Redesigning a minibinder for an Adelges cooleyi protein

The target is arylalkylamine N-acetyltransferase 1-like isoform X1 from Adelges cooleyi.

Target sequence: MSNTANDGFSIEAITNKDRQAVIEFLDKYFHRDEPLCNALELLDDIRAKAKSDAINNSLLDNGLACKAVSSDGHLIGVIANSVKCKFDKHGDDAEDDTKFQHITKFLNKIGKETNFFYQYPNVCRALTIDILSVDDKYRGKGVCKSLMDKARELALKNRCSMIYVGCSSYFSAKAAERLGFQCIYTMSYEDYLNDKGQQMFNPPTPHTHFKVYVLPLDND

Starting binder: MSLASYFIEALKKDDEAKLRKIINAFGDPLFERGVRNLQRRFRAGDDEDDVRSDFERLTVEALAR

Structure prediction before any mutation:
């Protein structure tokens, strides 16, 4: 029997059968590839780890998460999305563990300064890309692009008029730029200081900035 | 490694030190009772995926308290 080896990959919806494999993938590659998590070494705080795992699990429950699977059947990428509506009720932030709190405070600051729905008053629904993680052995093969193309498809199906993504890494920022996303906010990590005037996040090269990108969608 | 996988590996190896580390991180008597119940269920042969899922639920409940 001919086994036509597919040297590419496929993009598939994440289902409950995938959940444990996806959570393990994110723990392995998200911590290594995501500069904020890498800088804080979240595993050293078991409560922060539990909170991170719970958030990742909840992002898989809305039917908007997808995986990239190699021809050999290996999980090589994950994208997890949510829909934000302008008039959604906002709850108060819960008090977090110490290490996770630093990431949450940073992201809250970025959100307040971006003030997305104020900048784009005609946008009522946006798809936010909350997680984008690709196995580094598979970089340069179009996996990130294919995951983001799937996010665009999901955004249209969910009547979103824009995609929003916060890019903590040089690689995700470059991917967004190549796909025509517009940068609307930039924060240098060296400018985000703790109370002692020291850089809070010092991720490894080449990660130097957190950037927010948007992609307007066809909303004729 | 997810915390749930860390927990399951501790159960497989009967690693009381790791179990105590997990329990102490929460400082919650209800969480400790839940962990010990899951330990008993695992020793009794309960399905590993069920024990893992229940541990995840247990941590969410403990974080909410």
């Amino acid at each position: 029997m001919s086994n036509t080896a597919n040297d590419g990959f496929s993009i598939e919806a994440i289902t409950n059968k995938d959940r444990q494999a996806v959570i393990e993938f994110l723990d392995k590659y998200f911590h290594r590839d995501e500069p904020l998590c890498n800088a804080l070494e979240l595993l050293d705080d078991i409560r922060a780890k539990a909170k991170s795992d719970a958030i990742n699990n909840s992002l898989l429950d809305n039917g908007l998460a997808c995986k990239a699977v190699s021809s050999d059947g290996h999980l090589i990428g994950v994208i997890a999305n949510s829909v934000k509506c302008k008039f959604d009720k906002h709850g108060d932030d819960a008090e977090d563990d110490t290490k996770f709190q630093h990431i949450t405070k940073f992201l809250n600051k970025i959100g307040k300064e971006t003030n997305f729905f104020y900048q784009y008053p005609n946008v009522c629904r946006a798809l936010t890309i909350d997680i984008l993680s690709v196995d580094d052995k598979y970089r340069g093969k179009g996996v990130c692009k294919s995951l983001m193309d799937k996010a665009r498809e999901l955004a249209l199906k969910n009547r979103c008029s824009m995609i929003y993504v916060g890019c903590s890494s040089y690689f995700s920022a470059k991917a967004a730029e190549r796909l025509g996303f517009q940068c609307i906010y930039t924060m240098s990590y060296e400018d985000y200081l703790n109370d002692k005037g020291q850089q809070m996040f010092n991720p490894p090269t080449p990660h130097t900035h957190f950037k927010v990108y948007v992609l307007p969608l066809d909303n004729d | 490694m997810s915390l749930a996988s860390y927990f399951i590996e501790a159960l497989k190896k009967d690693d009381e030190a790791k179990l105590r580390k997990i329990i102490n991180a929460f400082g919650d008597p209800l969480f400790e009772r839940g962990v010990r119940n899951l330990q008993r269920r695992f020793r009794a042969g309960d399905d590993e995926d069920d024990v893992r899922s229940d541990f995840e639920r247990l941590t969410v409940e403990a974080l909410a308290r």

Every structure and binding outcome here comes from computation, not from experiment.

1. Problem: Binder Leu63, in helix 4, rests against target Ala50 and Lys51, while Thr59 makes no lasting contact. How does p.Thr59Phe + p.Leu63Glu fare? Solution: The mutant comes out behind in the prediction, so the starting design remains the running best. The model cannot place it reliably. Putting a charge against the small, nonpolar Ala50 may be costly, though the bulky Phe59 could also interfere.

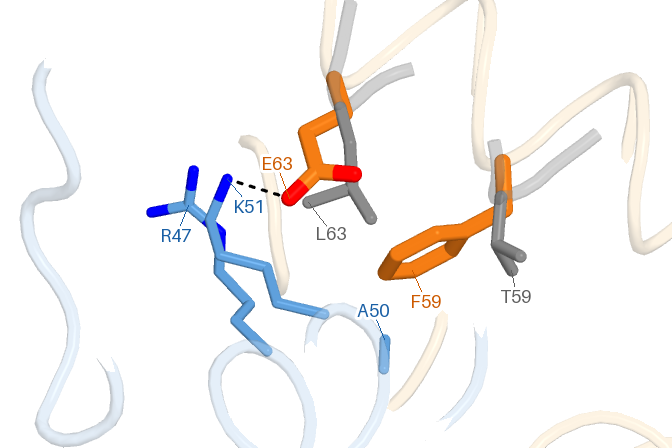
Changes p.Thr59Phe + p.Leu63Glu near target Arg47, Ala50 and Lys51, with old side chains gray, new ones orange and target residues blue. Only one of the repeated predictions is pictured each time, with dashes for its possible hydrogen bonds; the text counts only contacts that most of the models share.

2. Problem: In helix 1, binder Leu3 lies against target Ile46 and Ala50, its backbone hydrogen-bonded to Asp53. In helix 4, Val60 grazes target Ala54. What follows from p.Leu3Lys + p.Val60Ile? Solution: By the model, binding is less likely, and both changes are dropped. No dependable pose emerges. Lysine probably suits this nonpolar patch poorly, although its effect cannot be separated from that of Ile60.

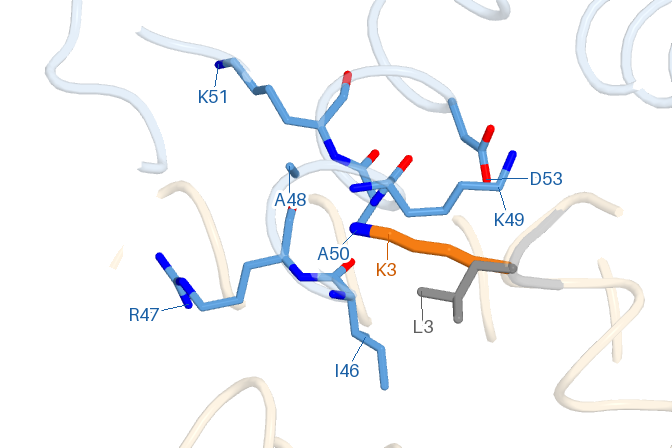
Change p.Leu3Lys, overlaid on the earlier pose, near target Ile46, Lys49, Ala50 and Asp53.

3. Problem: Binder Ala25, in helix 2, touches target Ile46, and Glu56, in helix 4, brushes target Gln20 and Asn57. What does p.Ala25Phe + p.Glu56Asp do? Solution: It falls behind the running best in the prediction and is set aside. Its placement is uncertain, but a phenyl ring may not fit where a methyl group already reaches Ile46.

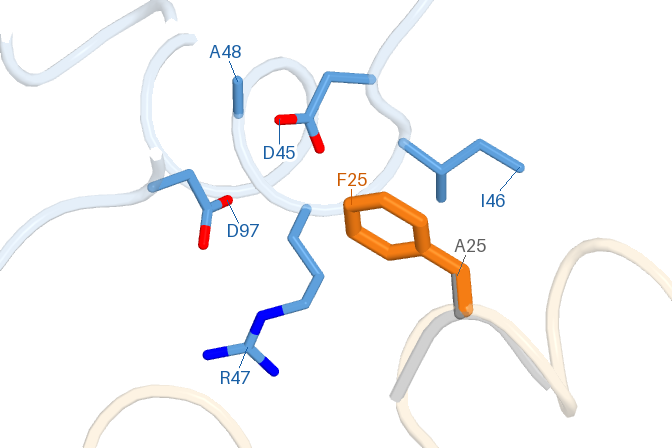
Change p.Ala25Phe, overlaid on the earlier pose, near target Asp45, Ile46 and Arg47.

4. Problem: On binder helix 4, Ser53 has no regular partner and Glu56 only skims target Gln20 and Asn57. How does p.Ser53Trp + p.Glu56Phe compare? Solution: This mutant is more likely to bind, by the model, and becomes the running best. Trp53 leans on target Arg19, and Phe56 on target Ala54 and Asn57. The large rings probably bury surface that the smaller polar residues leave open.

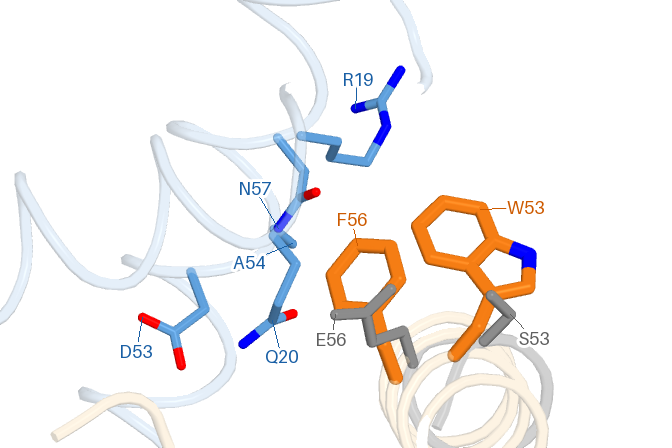
Changes p.Ser53Trp + p.Glu56Phe beside target Arg19, Gln20, Asp53, Ala54 and Asn57.

5. Problem: Neither binder Tyr6, in helix 1, nor Arg57, in helix 4, consistently reaches the target. What comes of p.Tyr6Leu + p.Arg57Asp? Solution: The prediction puts it behind, and neither change is kept. The new residues also stay clear of the target, while binder Phe26 gains contact with target Arg47. The contacts do not explain the loss.

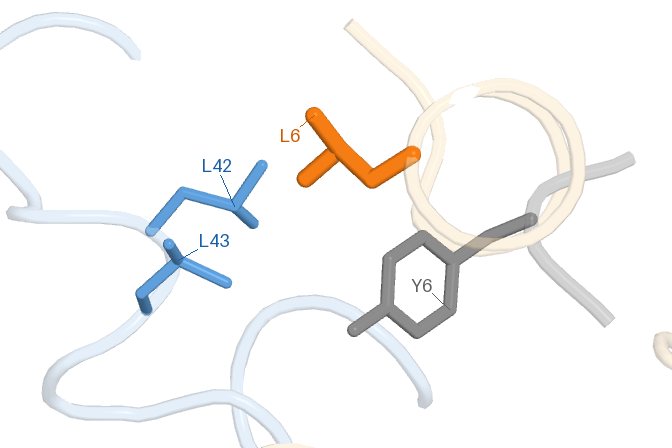
Change p.Tyr6Leu near target Leu42 and Leu43.

6. Problem: The backbone of binder Ser2, in the opening loop, hydrogen-bonds to target Asp27, and Arg52, in helix 4, lies along target Gln20. What about p.Ser2Lys + p.Arg52Lys? Solution: The model rates it less likely to bind, so the running best stands. Lys2 only brushes target Asp27 and Lys49, and Lys52 loses touch. Binder Met1 and Trp53 gain contacts around target Ile23, but Leu3 loses its hydrogen bond and Phe56 leaves target Ala54. Those losses may outweigh the gains.

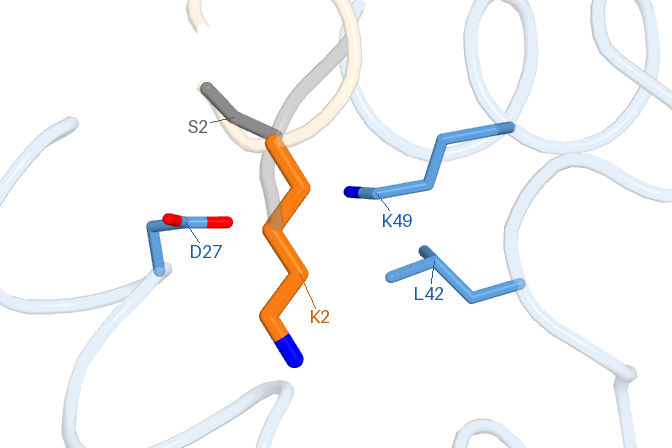
Change p.Ser2Lys near target Asp27, Leu42 and Lys49, with the old binder overlaid on the new pose.

7. Problem: Binder Ser5, in helix 1, skims target Gln20 and Glu24, and Val60 just reaches target Ala54. What is the effect of p.Ser5His + p.Val60Leu? Solution: The mutant comes out ahead in the prediction, and both changes carry forward. Leu60 settles against Ala54, plausibly through its longer reach, while His5 has no lasting partner. Binder Ser2, Tyr6 and Trp53 now rest on target Asp27, Leu43 and Gln20, respectively. Backbone hydrogen bonds from binder Met1 and Leu3 disappear, as does the Arg52 contact with Gln20.

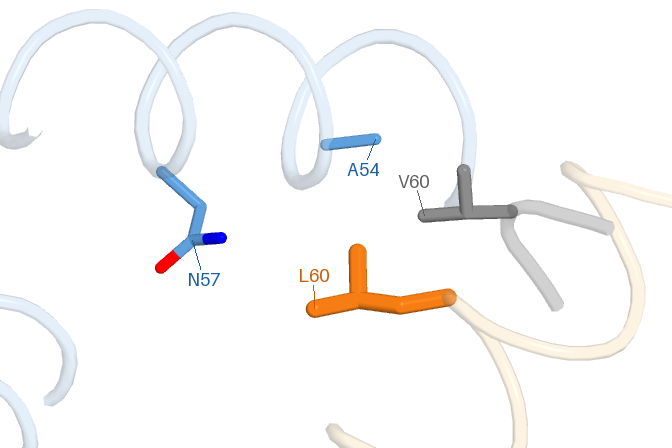
Change p.Val60Leu beside target Ala54 and Asn57.

8. Problem: Binder Ala4, in helix 1, and Arg57 both lack regular contact with the target. How does p.Ala4Ser + p.Arg57Asp do? Solution: Binding is more likely, by the model, making this the running best. Ser4 stays clear, but Asp57 forms a salt bridge with target Arg19. Binder Trp53 leaves Arg19, hydrogen-bonds to target Gln20 and meets Glu24, while binder Met1 and Tyr6 release target Leu43. The charge pairing may help, but it seems to depend on context, since Asp57 forms no such bridge in mutant 5.

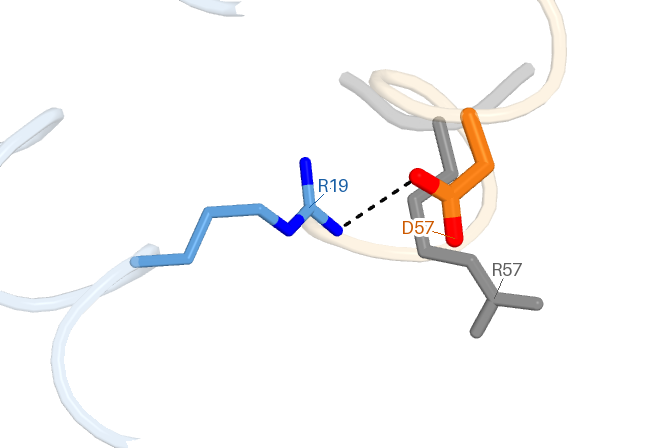
Change p.Arg57Asp beside target Arg19.

9. Problem: Binder Tyr6 now grazes target Ile46, against which Lys21, in helix 2, also rests. What happens with p.Tyr6Leu + p.Lys21Tyr? Solution: It trails in the prediction and is discarded. Leu6 still grazes Ile46, while Tyr21 keeps its Ile46 contact and hydrogen-bonds to the backbone of target Asp44. Binder Met1 and Leu3 also engage target Lys49. These gains leave the result unexplained, though p.Tyr6Leu is shared with mutant 5.

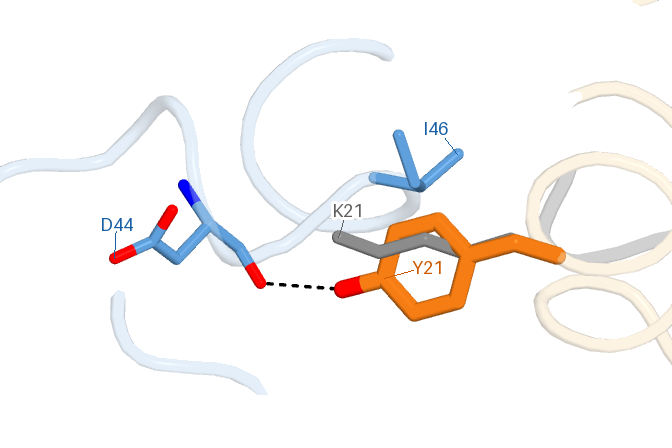
Change p.Lys21Tyr beside target Asp44 and Ile46.

10. Problem: Binder Ala10, in helix 1, sits away from the target, and Lys21 touches target Ile46. Where does p.Ala10Trp + p.Lys21Tyr land? Solution: It comes out far behind in the prediction and is not kept. The model finds no trustworthy pose. Because Tyr21 allows one in mutant 9, suspicion falls on Trp10, whose bulk may disturb the binder's own fold.

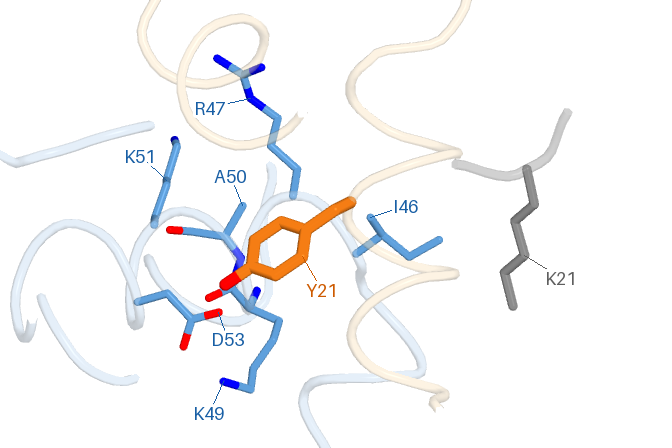
Change p.Lys21Tyr, overlaid on the earlier pose, near target Ile46, Arg47 and Ala50.

11. Problem: Binder Leu30, in helix 3, and Asp49, in helix 4, have no lasting target partners. What does p.Leu30Glu + p.Asp49Asn bring? Solution: The model finds it more likely to bind, and it takes over as the running best. Glu30 remains off the interface, and Asn49 just brushes target Gln20. So little new contact does not account for the gain, which may be indirect.

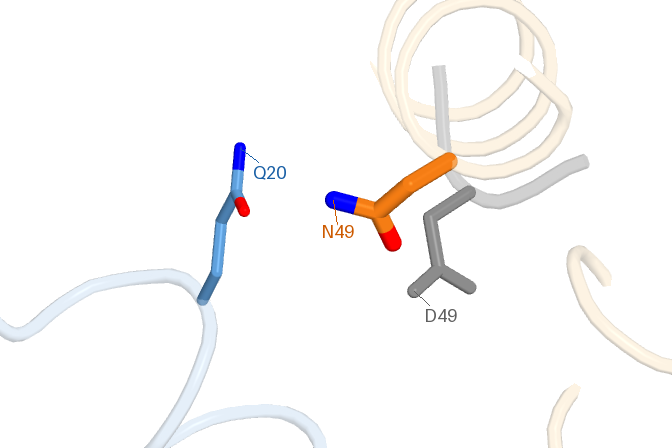
Change p.Asp49Asn beside target Gln20.

12. Problem: In the running best, binder Tyr6 rests on target Leu43, and Arg52 forms a salt bridge with target Glu24. How does p.Tyr6Leu + p.Arg52Lys perform? Solution: It is much less likely to bind, by the model, and is dropped. Leu6 contacts target Lys49 instead, Lys52 keeps the bridge, and the backbone of binder Ser2 hydrogen-bonds to target Asp27. Both changes also appear in earlier losses, suggesting that nonpolar character or charge alone may not replace the original shapes.

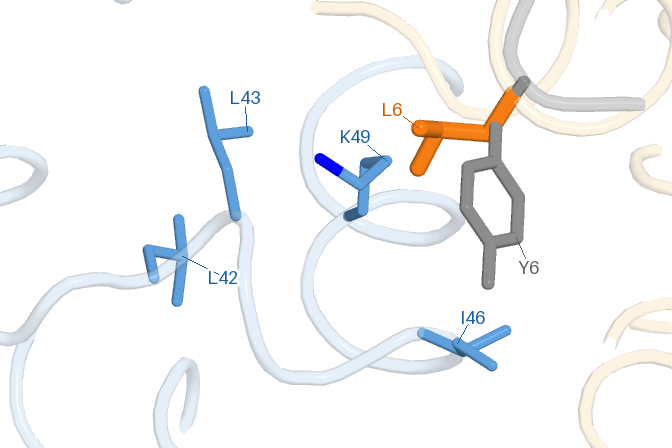
Change p.Tyr6Leu near target Leu42, Leu43, Ile46 and Lys49.

13. Problem: Binder Phe26, in helix 2, covers target Ala50, while Arg52 pairs with target Glu24. What results from p.Phe26Met + p.Arg52Asp? Solution: The prediction leaves it far behind the unchanged running best. No reliable arrangement is found. Asp52 would be expected to repel Glu24, and flexible methionine may cover Ala50 less well than a ring.

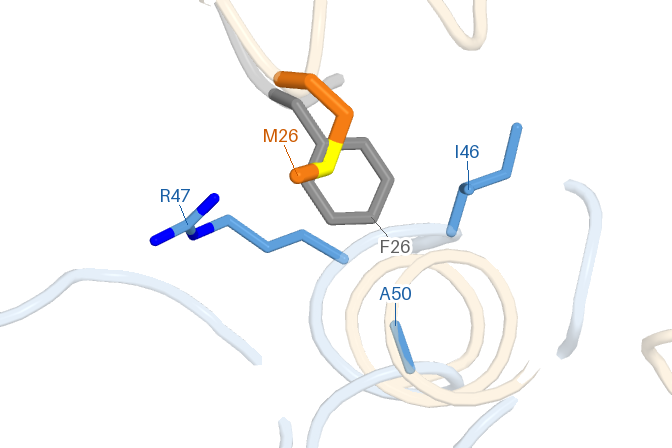
Change p.Phe26Met, overlaid on the earlier pose, near target Ile46, Arg47 and Ala50.

14. Problem: Binder Tyr6 and Phe26 sit against target Leu43 and Ala50, respectively. What is the outcome of p.Tyr6Phe + p.Phe26Leu? Solution: By the model, it is far less likely to bind, so neither change stays. Its position on the target is unresolved. Losing the tyrosine hydroxyl or the ring at position 26 could be responsible, and either would fit the earlier results.

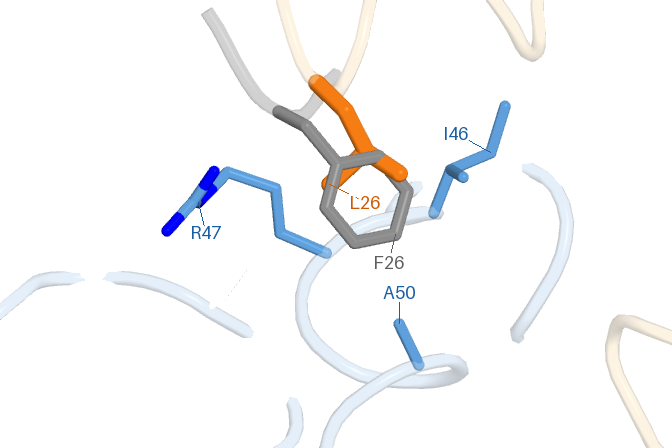
Change p.Phe26Leu near target Ile46, Arg47 and Ala50.

15. Problem: Binder Met1, in the opening loop, grazes target Leu42, and Leu60 lies against target Ala54. How does p.Met1Ile + p.Leu60Asn turn out? Solution: It falls far behind in the prediction and is set aside. Ile1 skims target Asp27 and Lys49, and Asn60 hardly reaches Ala54. Binder Leu3 regains its backbone hydrogen bond, but Arg52 loses its salt bridge, and Trp53 gives up its Gln20 hydrogen bond and Glu24 contact for target Arg19. Polar Asn60 may anchor helix 4 poorly.

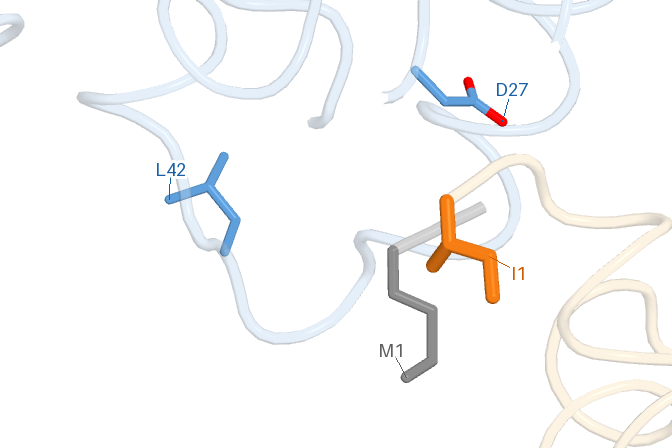
Change p.Met1Ile near target Asp27 and Leu42.

16. Problem: Binder Asn49 brushes target Gln20, and Leu60 rests on target Ala54. What does p.Asn49Val + p.Leu60Tyr yield? Solution: The model considers binding much less likely, and the running best is retained. The mutant cannot be placed with confidence. Tyrosine may be too large beside Ala54, and valine, a poor helix former, may also contribute.

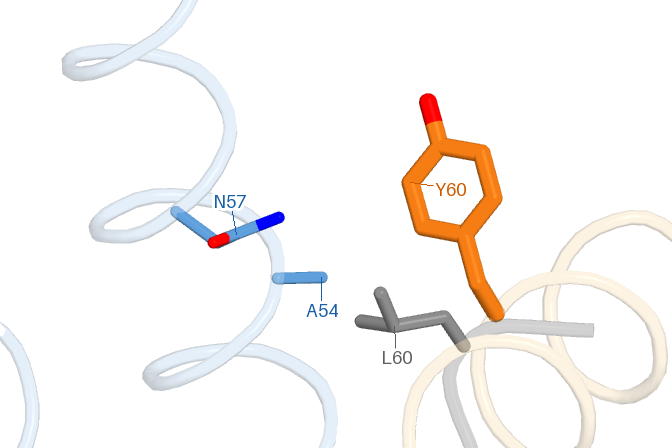
Change p.Leu60Tyr near target Ala54 and Asn57.

The best design overall is mutant 11, carrying p.Ala4Ser + p.Ser5His + p.Leu30Glu + p.Asp49Asn + p.Ser53Trp + p.Glu56Phe + p.Arg57Asp + p.Val60Leu. It comes out far ahead of the start in the prediction, with a confidently modelled interface.

Final binder: MSLSHYFIEALKKDDEAKLRKIINAFGDPEFERGVRNLQRRFRAGDDENDVRWDFFDLTLEALAR

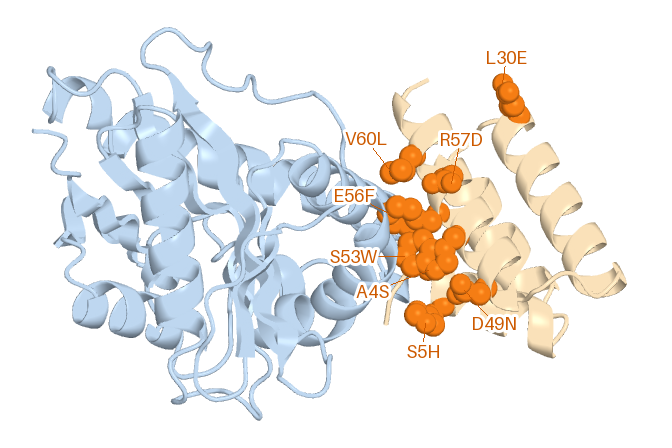
The final complex, with the target pale blue, the binder pale orange and side chains that differ from the start as orange spheres.

What does this target want? The predictions favor nonpolar cover for its helical surface at Ile46, Ala50 and Ala54. Binder Leu3, Ala25 and the chain of Lys21 meet Ile46, while Leu3, Phe26 and Leu63 surround Ala50, and Leu60 covers Ala54. Nearby, binder Tyr6 rests on target Leu43, whose backbone hydrogen-bonds to Lys21, and Ser2 touches target Asp27.

They also favor aromatic rings on helix 4: Trp53 against target Gln20, Ile23 and Glu24, with a hydrogen bond to Gln20, and Phe56 against target Ile23, Asp53 and Asn57. Binder Arg52 supplies a positive charge for target Glu24. The bridge from binder Asp57 to target Arg19 is not among the final contacts, so its value is less certain.

Because the changes come in pairs, individual blame is tentative. Still, the predictions argue against charges at binder positions 3 and 63, bulk at 10 and 25, asparagine or tyrosine at 60, and replacing Tyr6, Phe26 or Arg52, even with similar residues.